Researcher: The target is the arsenic resistance transcriptional regulator ArsR2 from Gammaproteobacteria: MNPSLLFKCLSDETRLLSTLLIYTENELCVCELMEALDDSQPKISRHLAQLRSCGLLADRRDRQWVYYRLHPDLGSWVHEILATTAGAEKERLSQALDKLHVMQCRPQSCA

The starting nanobody, numbered sequentially rather than by an antibody scheme, is: EVQLLESGGGLVQPGGSLRLSCAASGFKVEFKRMSWVRQAPGKGPEWVSGISPFRDKTYYADSVKGRFTISRDNSKNTLYLQMNSLRAEDTAVYYCANPGPHARFGSLNFDYRGQGTLVTVSS

In silico complex, binder last:
């Protein structure tokens, strides 16, 4: 991962907000991102695939569910950029996080 | 490396007060959900309180509402629990914790937890 690749990977609003939400929550699935961003599964899934392809996210599978987290090999400088950006975006993140935190059907309870 | 270090526990009489601290490193407490959890001797863990990222919305178990206050100081990267009107039933090891992914507040599923600080309430 280099800075040019990182910023290119994050140049989309959906990819940026998805990455910041995963940074804040440690790990999210597609259904949680759909709720937080109020967006469609095909769009969210496509952007998550792009984030995985660029090396920013790693996934794990648990039965029928795919969960996404920041790639474990990311350097500290990436985490520092995401932290600073999350601070700059705190109002939008707080609105999205409010939806997640009251969501009754998170993966442990969701289909 | 993520570390959580609790402090401020001790022996206190019923009706007394204590302030617990949790110094965090490896992440910023402003950006994460944070909780206090306690475990009384011979009992299972119990969620006590939680605080949301950014806006400092706070949550409490019914057993501590009105007596305990969760807060954080983002400049010191430190989480606090002010405990007032302490009772013998509050005797426990207190842990600060970052709730695990997919968990709502009140969950006992945590990504990280400190070693704990002992609070003993005894006459």
């Amino acid at each position: 991962m280099n800075p040019s690749l990182l910023f290119k990977c994050l140049s989309d609003e959906t990819r940026l907000l998805s990455t910041l939400l995963i940074y804040t929550e440690n790990e999210l699935c597609v259904c949680e991102l759909m709720e937080a961003l109020d967006d469609s599964q095909p769009k969210i899934s496509r952007h998550l695939a792009q984030l995985r392809s660029c090396g920013l996210l790693a996934d794990r599978r648990d039965r029928q569910w795919v969960y996404y987290r920041l790639h474990p090999d990311l350097g500290s400088w990436v985490h520092e950029i995401l932290a600073t950006t999350a601070g700059a975006e705190k109002e939008r993140l707080s609105q999205a996080l409010d939806k997640l935190h009251v969501m009754q059907c998170r993966p442990q309870s969701c289909a | 490396e993520v570390q959580l270090l609790e402090s401020g526990g001790g022996l206190v009489q019923p009706g007394g007060s204590l302030r617990l601290s949790c110094a965090a490193s490896g992440f910023k407490v402003e950006f994460k959900r944070m909780s206090w959890v306690r475990q009384a001797p011979g009992k299972g863990p119990e969620w006590v309180s939680g605080i949301s990222p950014f806006r400092d919305k706070t949550y409490y178990a019914d057993s501590v509402k009105g007596r305990f206050t969760i807060s954080r100081d983002n400049s010191k990267n430190t989480l606090y629990l002010q405990m007032n009107s302490l009772r013998a039933e509050d005797t426990a090891v207190y842990y600060c914790a970052n709730p695990g992914p997919h968990a709502r507040f009140g969950s006992l599923n945590f990504d990280y937890r400190g070693q704990g600080t002992l609070v003993t309430v005894s006459s």

Modeller: All structures and binding effects here are computed, not measured.

Researcher: Does F54Q, in the binder's CDR2, weaken or strengthen binding?

Modeller: The starting binder has no reliable pose, so Phe54's contacts are unknown. The substitution weakens predicted binding. Gln54 cannot be placed either, so contacts offer no explanation.

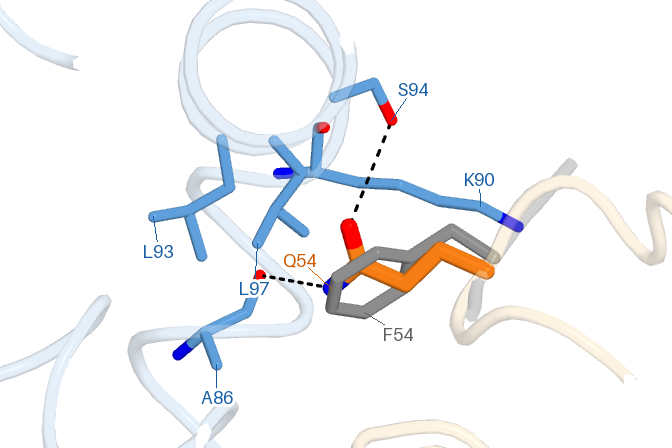
F54Q, with the old side chain gray, the new one orange, and target Ala86, Lys90, Leu93, Ser94 and Leu97 blue. These views use one predicted model apiece and draw its polar contacts as dashes; a bond that most other predictions lack is treated as absent in the text.

Researcher: I'm thinking about K32N/H102R, in CDR1 and CDR3. Worth it?

Modeller: Neither original residue has known contacts yet. Probably not; binding is predicted to fall. The pose stays uncertain, and the two effects cannot be separated.

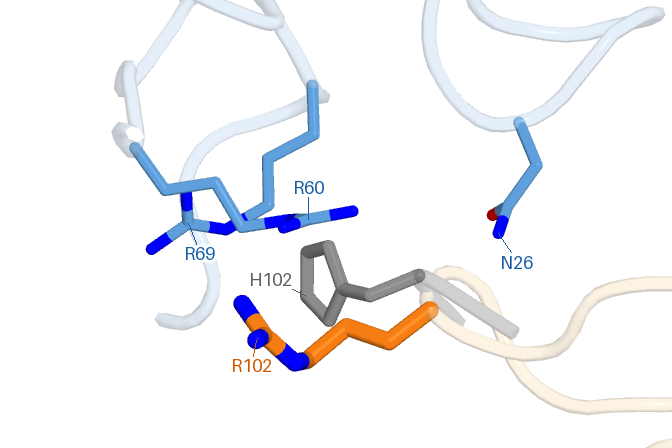
H102R with target Asn26, Arg60 and Arg69, the old binder overlaid on the new pose.

Researcher: Does the CDR1 candidate F31H bind less well than the starting sequence?

Modeller: Phe31's partners are likewise unknown. No, it is predicted to bind far better. A definite pose emerges, with His31 hydrogen-bonding to target Tyr23 and resting against Tyr23 and Ala83, both in helices. Histidine probably suits this spot because it keeps a flat ring while adding polar nitrogens. This becomes the parent sequence, on which candidates are built.

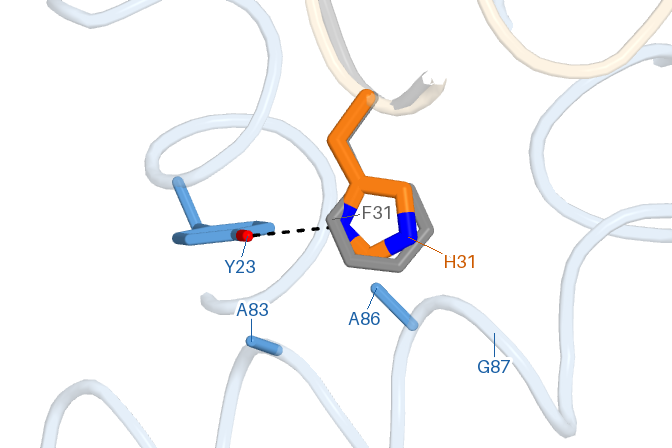
F31H with target Tyr23, Ala83, Ala86 and Gly87.

Researcher: After K32H/F54N/D111H, how well does this binder bind?

Modeller: Lys32 hydrogen-bonds to the target's Tyr23 backbone and to Asn26, which Asp111 in CDR3 also bonds. Phe54 lies against target Ala86, Lys90, Leu93 and Leu97. Predicted binding is far poorer than before, with no dependable pose. Losing that nonpolar packing could contribute, as could disturbing the hydrogen bonds.

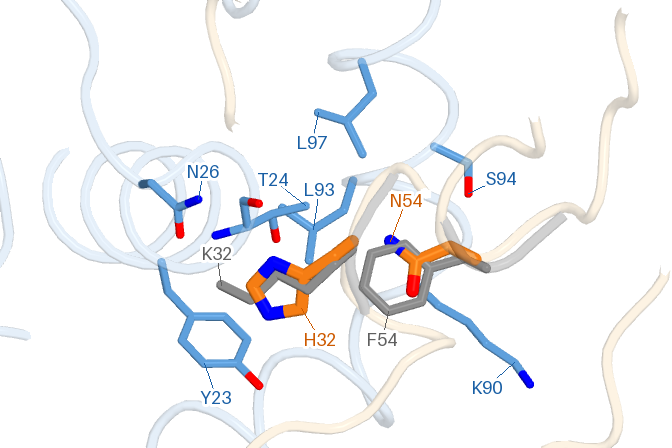
F54N/K32H overlaid on the earlier pose, with target residues including Tyr23, Asn26, Leu93 and Leu97.

Researcher: Does R55D tend to improve or spoil binding?

Modeller: Arg55 in CDR2 touches target Ser94 and forms a salt bridge with Asp98. In the predictions it seems to do neither. Asp55 still touches Ser94 and adds a hydrogen bond to it, perhaps offsetting the lost bridge and the like charge near Asp98. The parent sequence stays.

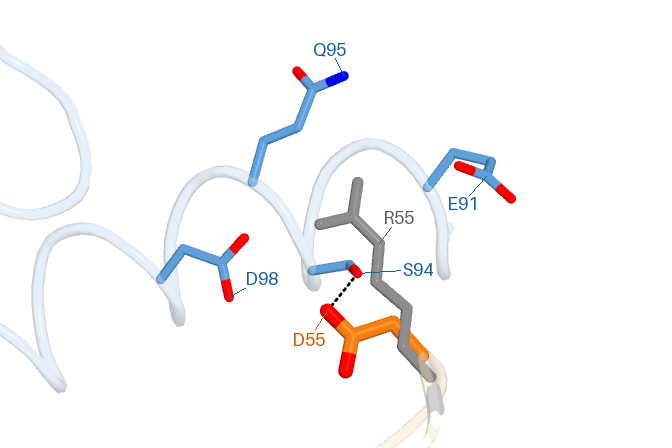
R55D with target Glu91, Ser94, Gln95 and Asp98.

Researcher: Does R55S/H102R weaken or strengthen binding?

Modeller: Arg55 pairs with target Asp98, while His102 hydrogen-bonds to target Glu27 and Glu32 and touches Glu27, Leu28, Tyr67 and Gln108. Neither; predicted binding is steady, and the pair is not kept. Ser55 only grazes target Ser94, and binder Lys57 now meets Asp98. Arg102 forms salt bridges with both glutamates but sits near the target's positive Arg60, so gains and losses may cancel.

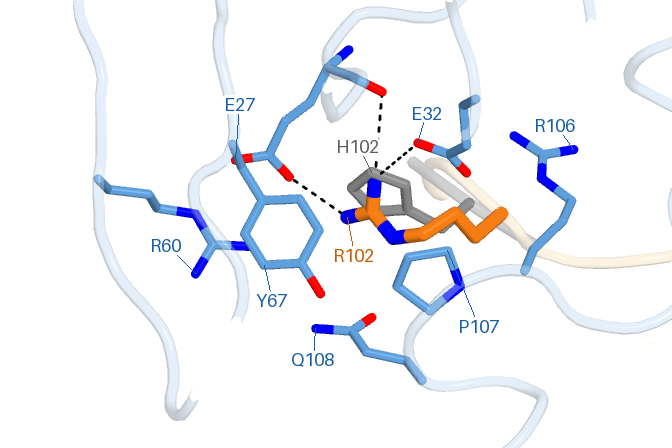
H102R with target residues including Glu27, Glu32, Arg60 and Tyr67.

Researcher: Is F54G/F105W worth making?

Modeller: Phe54 covers the helical patch around target Leu93 and Leu97, while Phe105 in CDR3 just brushes target His101. Probably not; binding is predicted to fall sharply, and the pose becomes uncertain. Glycine leaves nothing to cover the patch, though the bulkier tryptophan may also interfere.

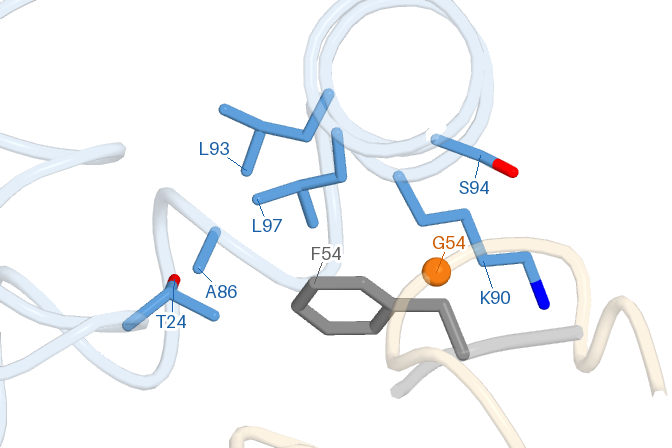
F54G with target residues including Ala86, Lys90, Leu93 and Leu97.

Researcher: Does H31Q/R33S/R55E bind less well than the parent sequence?

Modeller: His31 bonds to target Tyr23, Arg33 in CDR1 pairs with target Glu25 and touches His101, and Arg55 pairs with target Asp98. Yes, far less well in the predictions, with no trustworthy pose. Removing a ring and two positive charges facing acidic residues probably costs too much together.

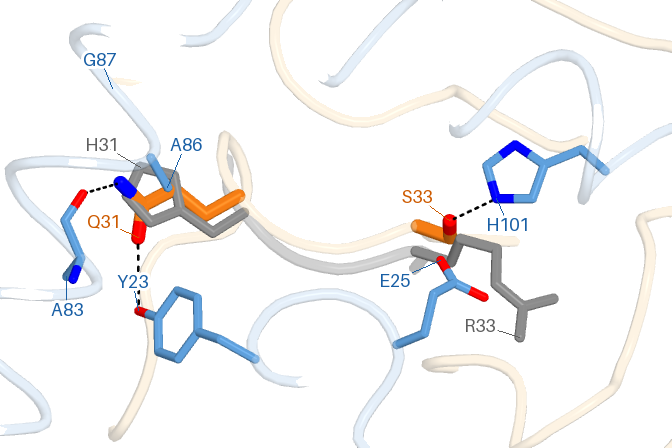
H31Q/R33S with target residues including Tyr23, Glu25, Ala83 and His101.

Researcher: After E30T, how well does the binder bind?

Modeller: Glu30 in CDR1 makes a salt bridge with target Lys90. The candidate is expected to bind less well than before. Thr30 finds no lasting partner, probably because it is short and uncharged.

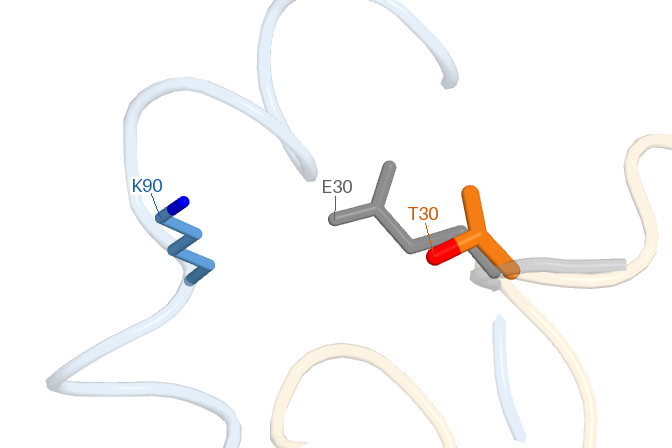
E30T with target Lys90.

Researcher: Would E30V/P101Y tend to improve or spoil binding?

Modeller: Glu30 pairs with target Lys90, and Pro101 in CDR3 rests on the target's loop residue Glu27. It tends to spoil predicted binding badly, leaving the pose unresolved. Valine cannot form the salt bridge, and tyrosine may crowd the target loop or reshape CDR3.

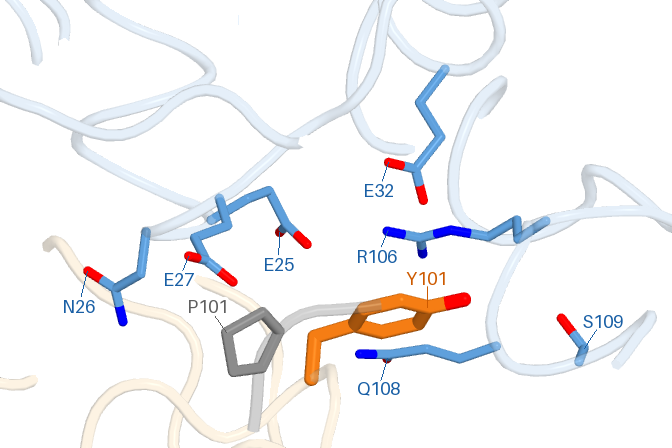
P101Y with target residues including Glu25, Asn26, Glu27 and Glu32.

Researcher: Does H31F/F54L/H102R weaken or strengthen binding?

Modeller: His31 bonds to target Tyr23, Phe54 covers the target's leucine patch, and His102 bonds to target Glu27 and Glu32. It greatly weakens predicted binding, and no clear pose remains. Undoing F31H is a likely cause, given its effect alone, but the other substitutions may contribute.

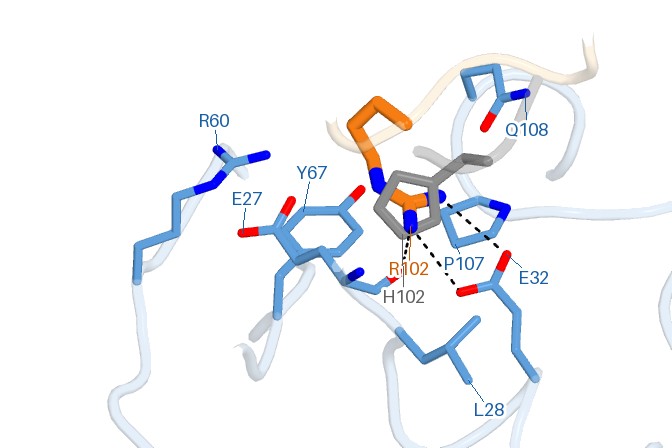
H102R with target residues including Glu27, Leu28, Glu32 and Tyr67.

Researcher: I'm considering K32L/P53L. Worth it?

Modeller: Lys32 bonds to the target's Asn26 and Tyr23 backbone, and Pro53 in CDR2 sits against target Thr24 and Leu97. Probably not; a large fall in binding is predicted, without a settled pose. Leucine's side chain cannot make those hydrogen bonds, and replacing proline may loosen the loop carrying Phe54.

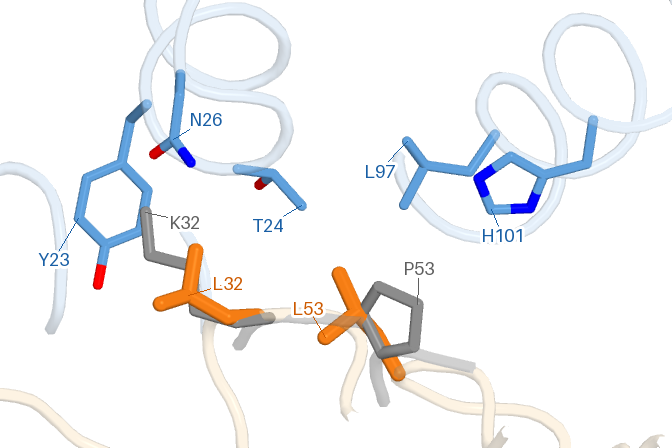
P53L/K32L overlaid on the earlier pose, with target Tyr23, Thr24, Asn26, Leu97 and His101.

Researcher: Does K28Y/R33K/D111E bind less well than the parent sequence?

Modeller: Lys28 in CDR1 has no stable partner. Arg33 pairs with target Glu25, touches His101 and lies near the like-charged Arg106, while Asp111 bonds to target Asn26. No, it is predicted to bind far better. Tyr28 hydrogen-bonds to target Glu80 and leans on Ala83. Glu111 touches target Asn26 and, probably through its extra length, reaches a salt bridge with Arg69 on a strand. Lys33 keeps the Glu25 bridge but loses His101. The new contacts plausibly explain the gain, though no substitution is isolated. All three enter the parent sequence.

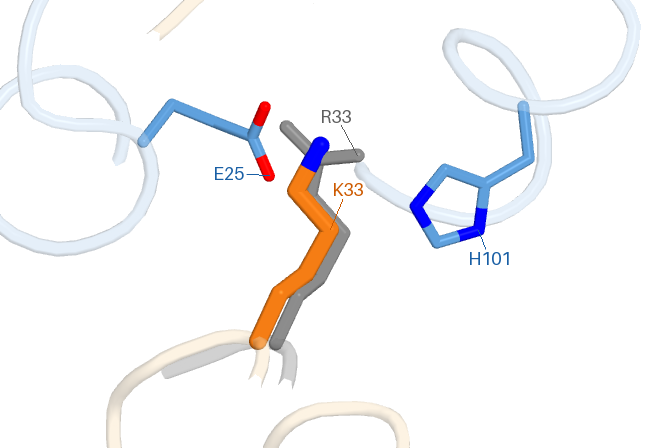
R33K with target Glu25 and His101.

Researcher: After Y28V/F54L/R55P, how well does it bind?

Modeller: Tyr28 contacts target Glu80 and Ala83, Phe54 covers the leucine patch, and Arg55 now pairs with target Glu91 and Asp98. It is expected to bind far less well, and cannot be placed reliably. Two aromatic rings and a charge disappear, and proline may distort CDR2.

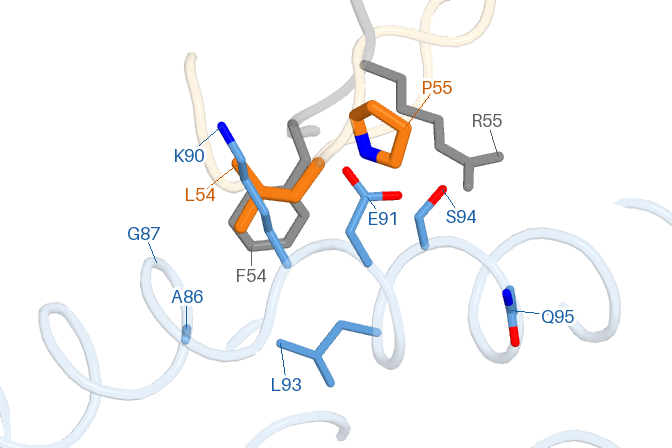
F54L/R55P with target residues including Ala86, Lys90, Glu91 and Leu93.

Researcher: Does F54P alone tend to improve or spoil binding?

Modeller: Phe54 still lies against target Ala86, Lys90, Leu93 and Leu97. It tends to spoil predicted binding severely, leaving no convincing pose. Proline is probably too small for that surface and may also bend the loop's backbone.

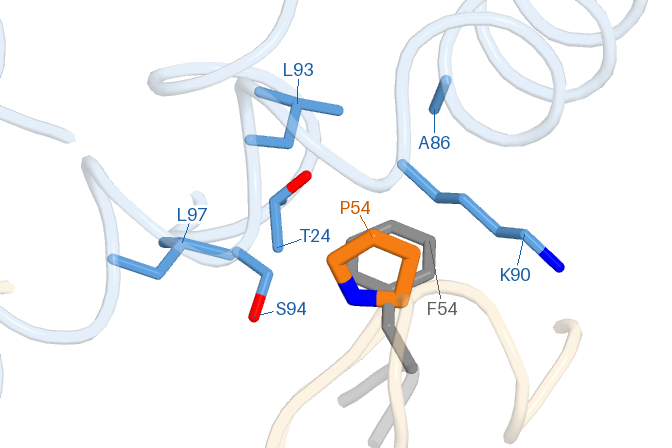
F54P with target residues including Ala86, Lys90, Leu93 and Leu97.

Researcher: Does P101E/H102E weaken or strengthen binding?

Modeller: Pro101 rests on target Glu27, and His102 bonds to target Glu27 and Glu32 while touching Leu28 and Tyr67. It greatly weakens predicted binding. Neither new glutamate holds a contact, and the binder shifts. Lys32 gains packing against target Tyr23, but Tyr28 loses its bond to target Glu80, and Glu111 its packing against Asn26. Repulsion from the target's glutamates is the likely reason.

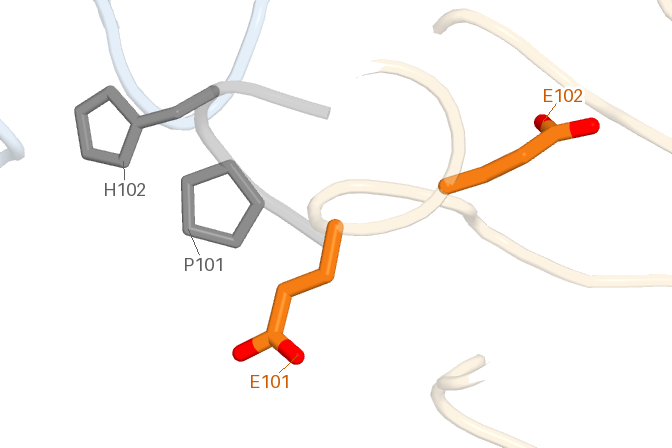
H102E/P101E, the old binder overlaid on the new pose, with no target residue near enough to draw.

Researcher: What about K33R/N109H? Worth it?

Modeller: Lys33 pairs with target Glu25 near the positive Arg106, and Asn109 in CDR3 has no consistent target contact. Probably, yes. A gain in binding is predicted, and both substitutions are kept. Arg33 holds the bridge, regains packing against target His101 and no longer lies close to Arg106. Its broad, flat charged group may fit better. His109 has no steady partner either, but an indirect contribution remains possible.

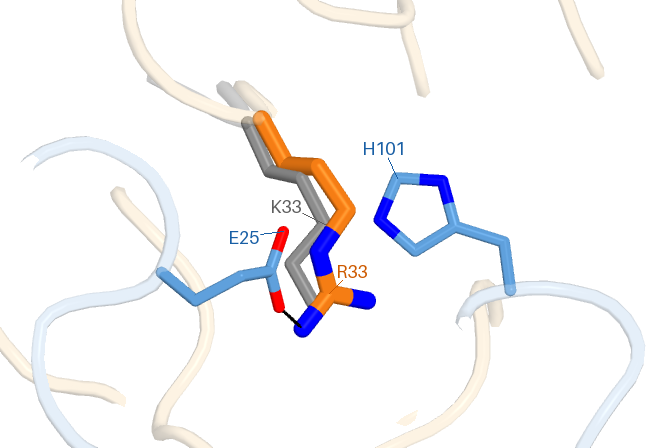
K33R with target Glu25 and His101.

Researcher: Which candidate ranks highest overall?

Modeller: That one, which carries K28Y/F31H/N109H/D111E, with position 33 back at its original arginine. It is predicted to bind far better than the start, with a confidently modelled interface: EVQLLESGGGLVQPGGSLRLSCAASGFYVEHKRMSWVRQAPGKGPEWVSGISPFRDKTYYADSVKGRFTISRDNSKNTLYLQMNSLRAEDTAVYYCANPGPHARFGSLHFEYRGQGTLVTVSS

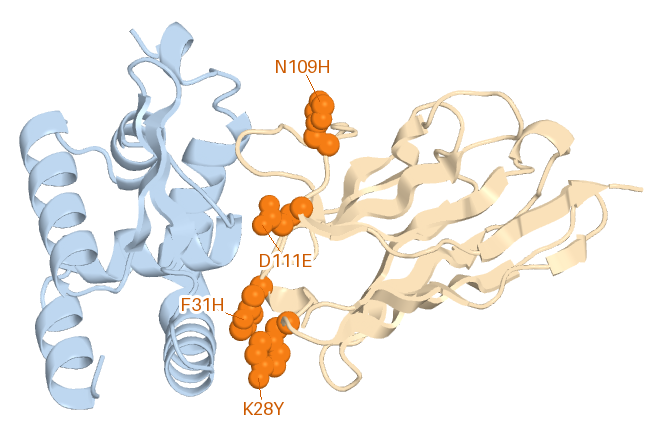
The whole final complex, target pale blue and binder pale orange, with side chains that differ from the start as orange spheres.

Researcher: What does this target want from a binder?

Modeller: Against the target's helices, the predictions favor rings. The clearest cases are a polar histidine at binder position 31, bonding to target Tyr23, and a nonpolar phenylalanine at 54, covering target Leu93 and Leu97. Tyrosine at 28, reaching target Glu80, is supported only in combination.

Around target Glu25 to Glu32, they favor complementary charges and hydrogen bonds: binder Arg33 for Glu25, Lys32 and Asn98 for Asn26, and His102 for Glu27 and Glu32. Binder Glu111 pairs with target Arg69, while Pro53 and Pro101 supply compact packing. Glutamate is preferred to threonine at binder position 30, although its bridge to target Lys90 is absent from the final model. Position 55 is more forgiving, tolerating even aspartate.

The predictions disfavor replacing binder Phe54 with small or polar residues, returning position 31 to phenylalanine, and placing acids at both 101 and 102. Every candidate replacing Lys32 also ranks lower, though always with other substitutions present.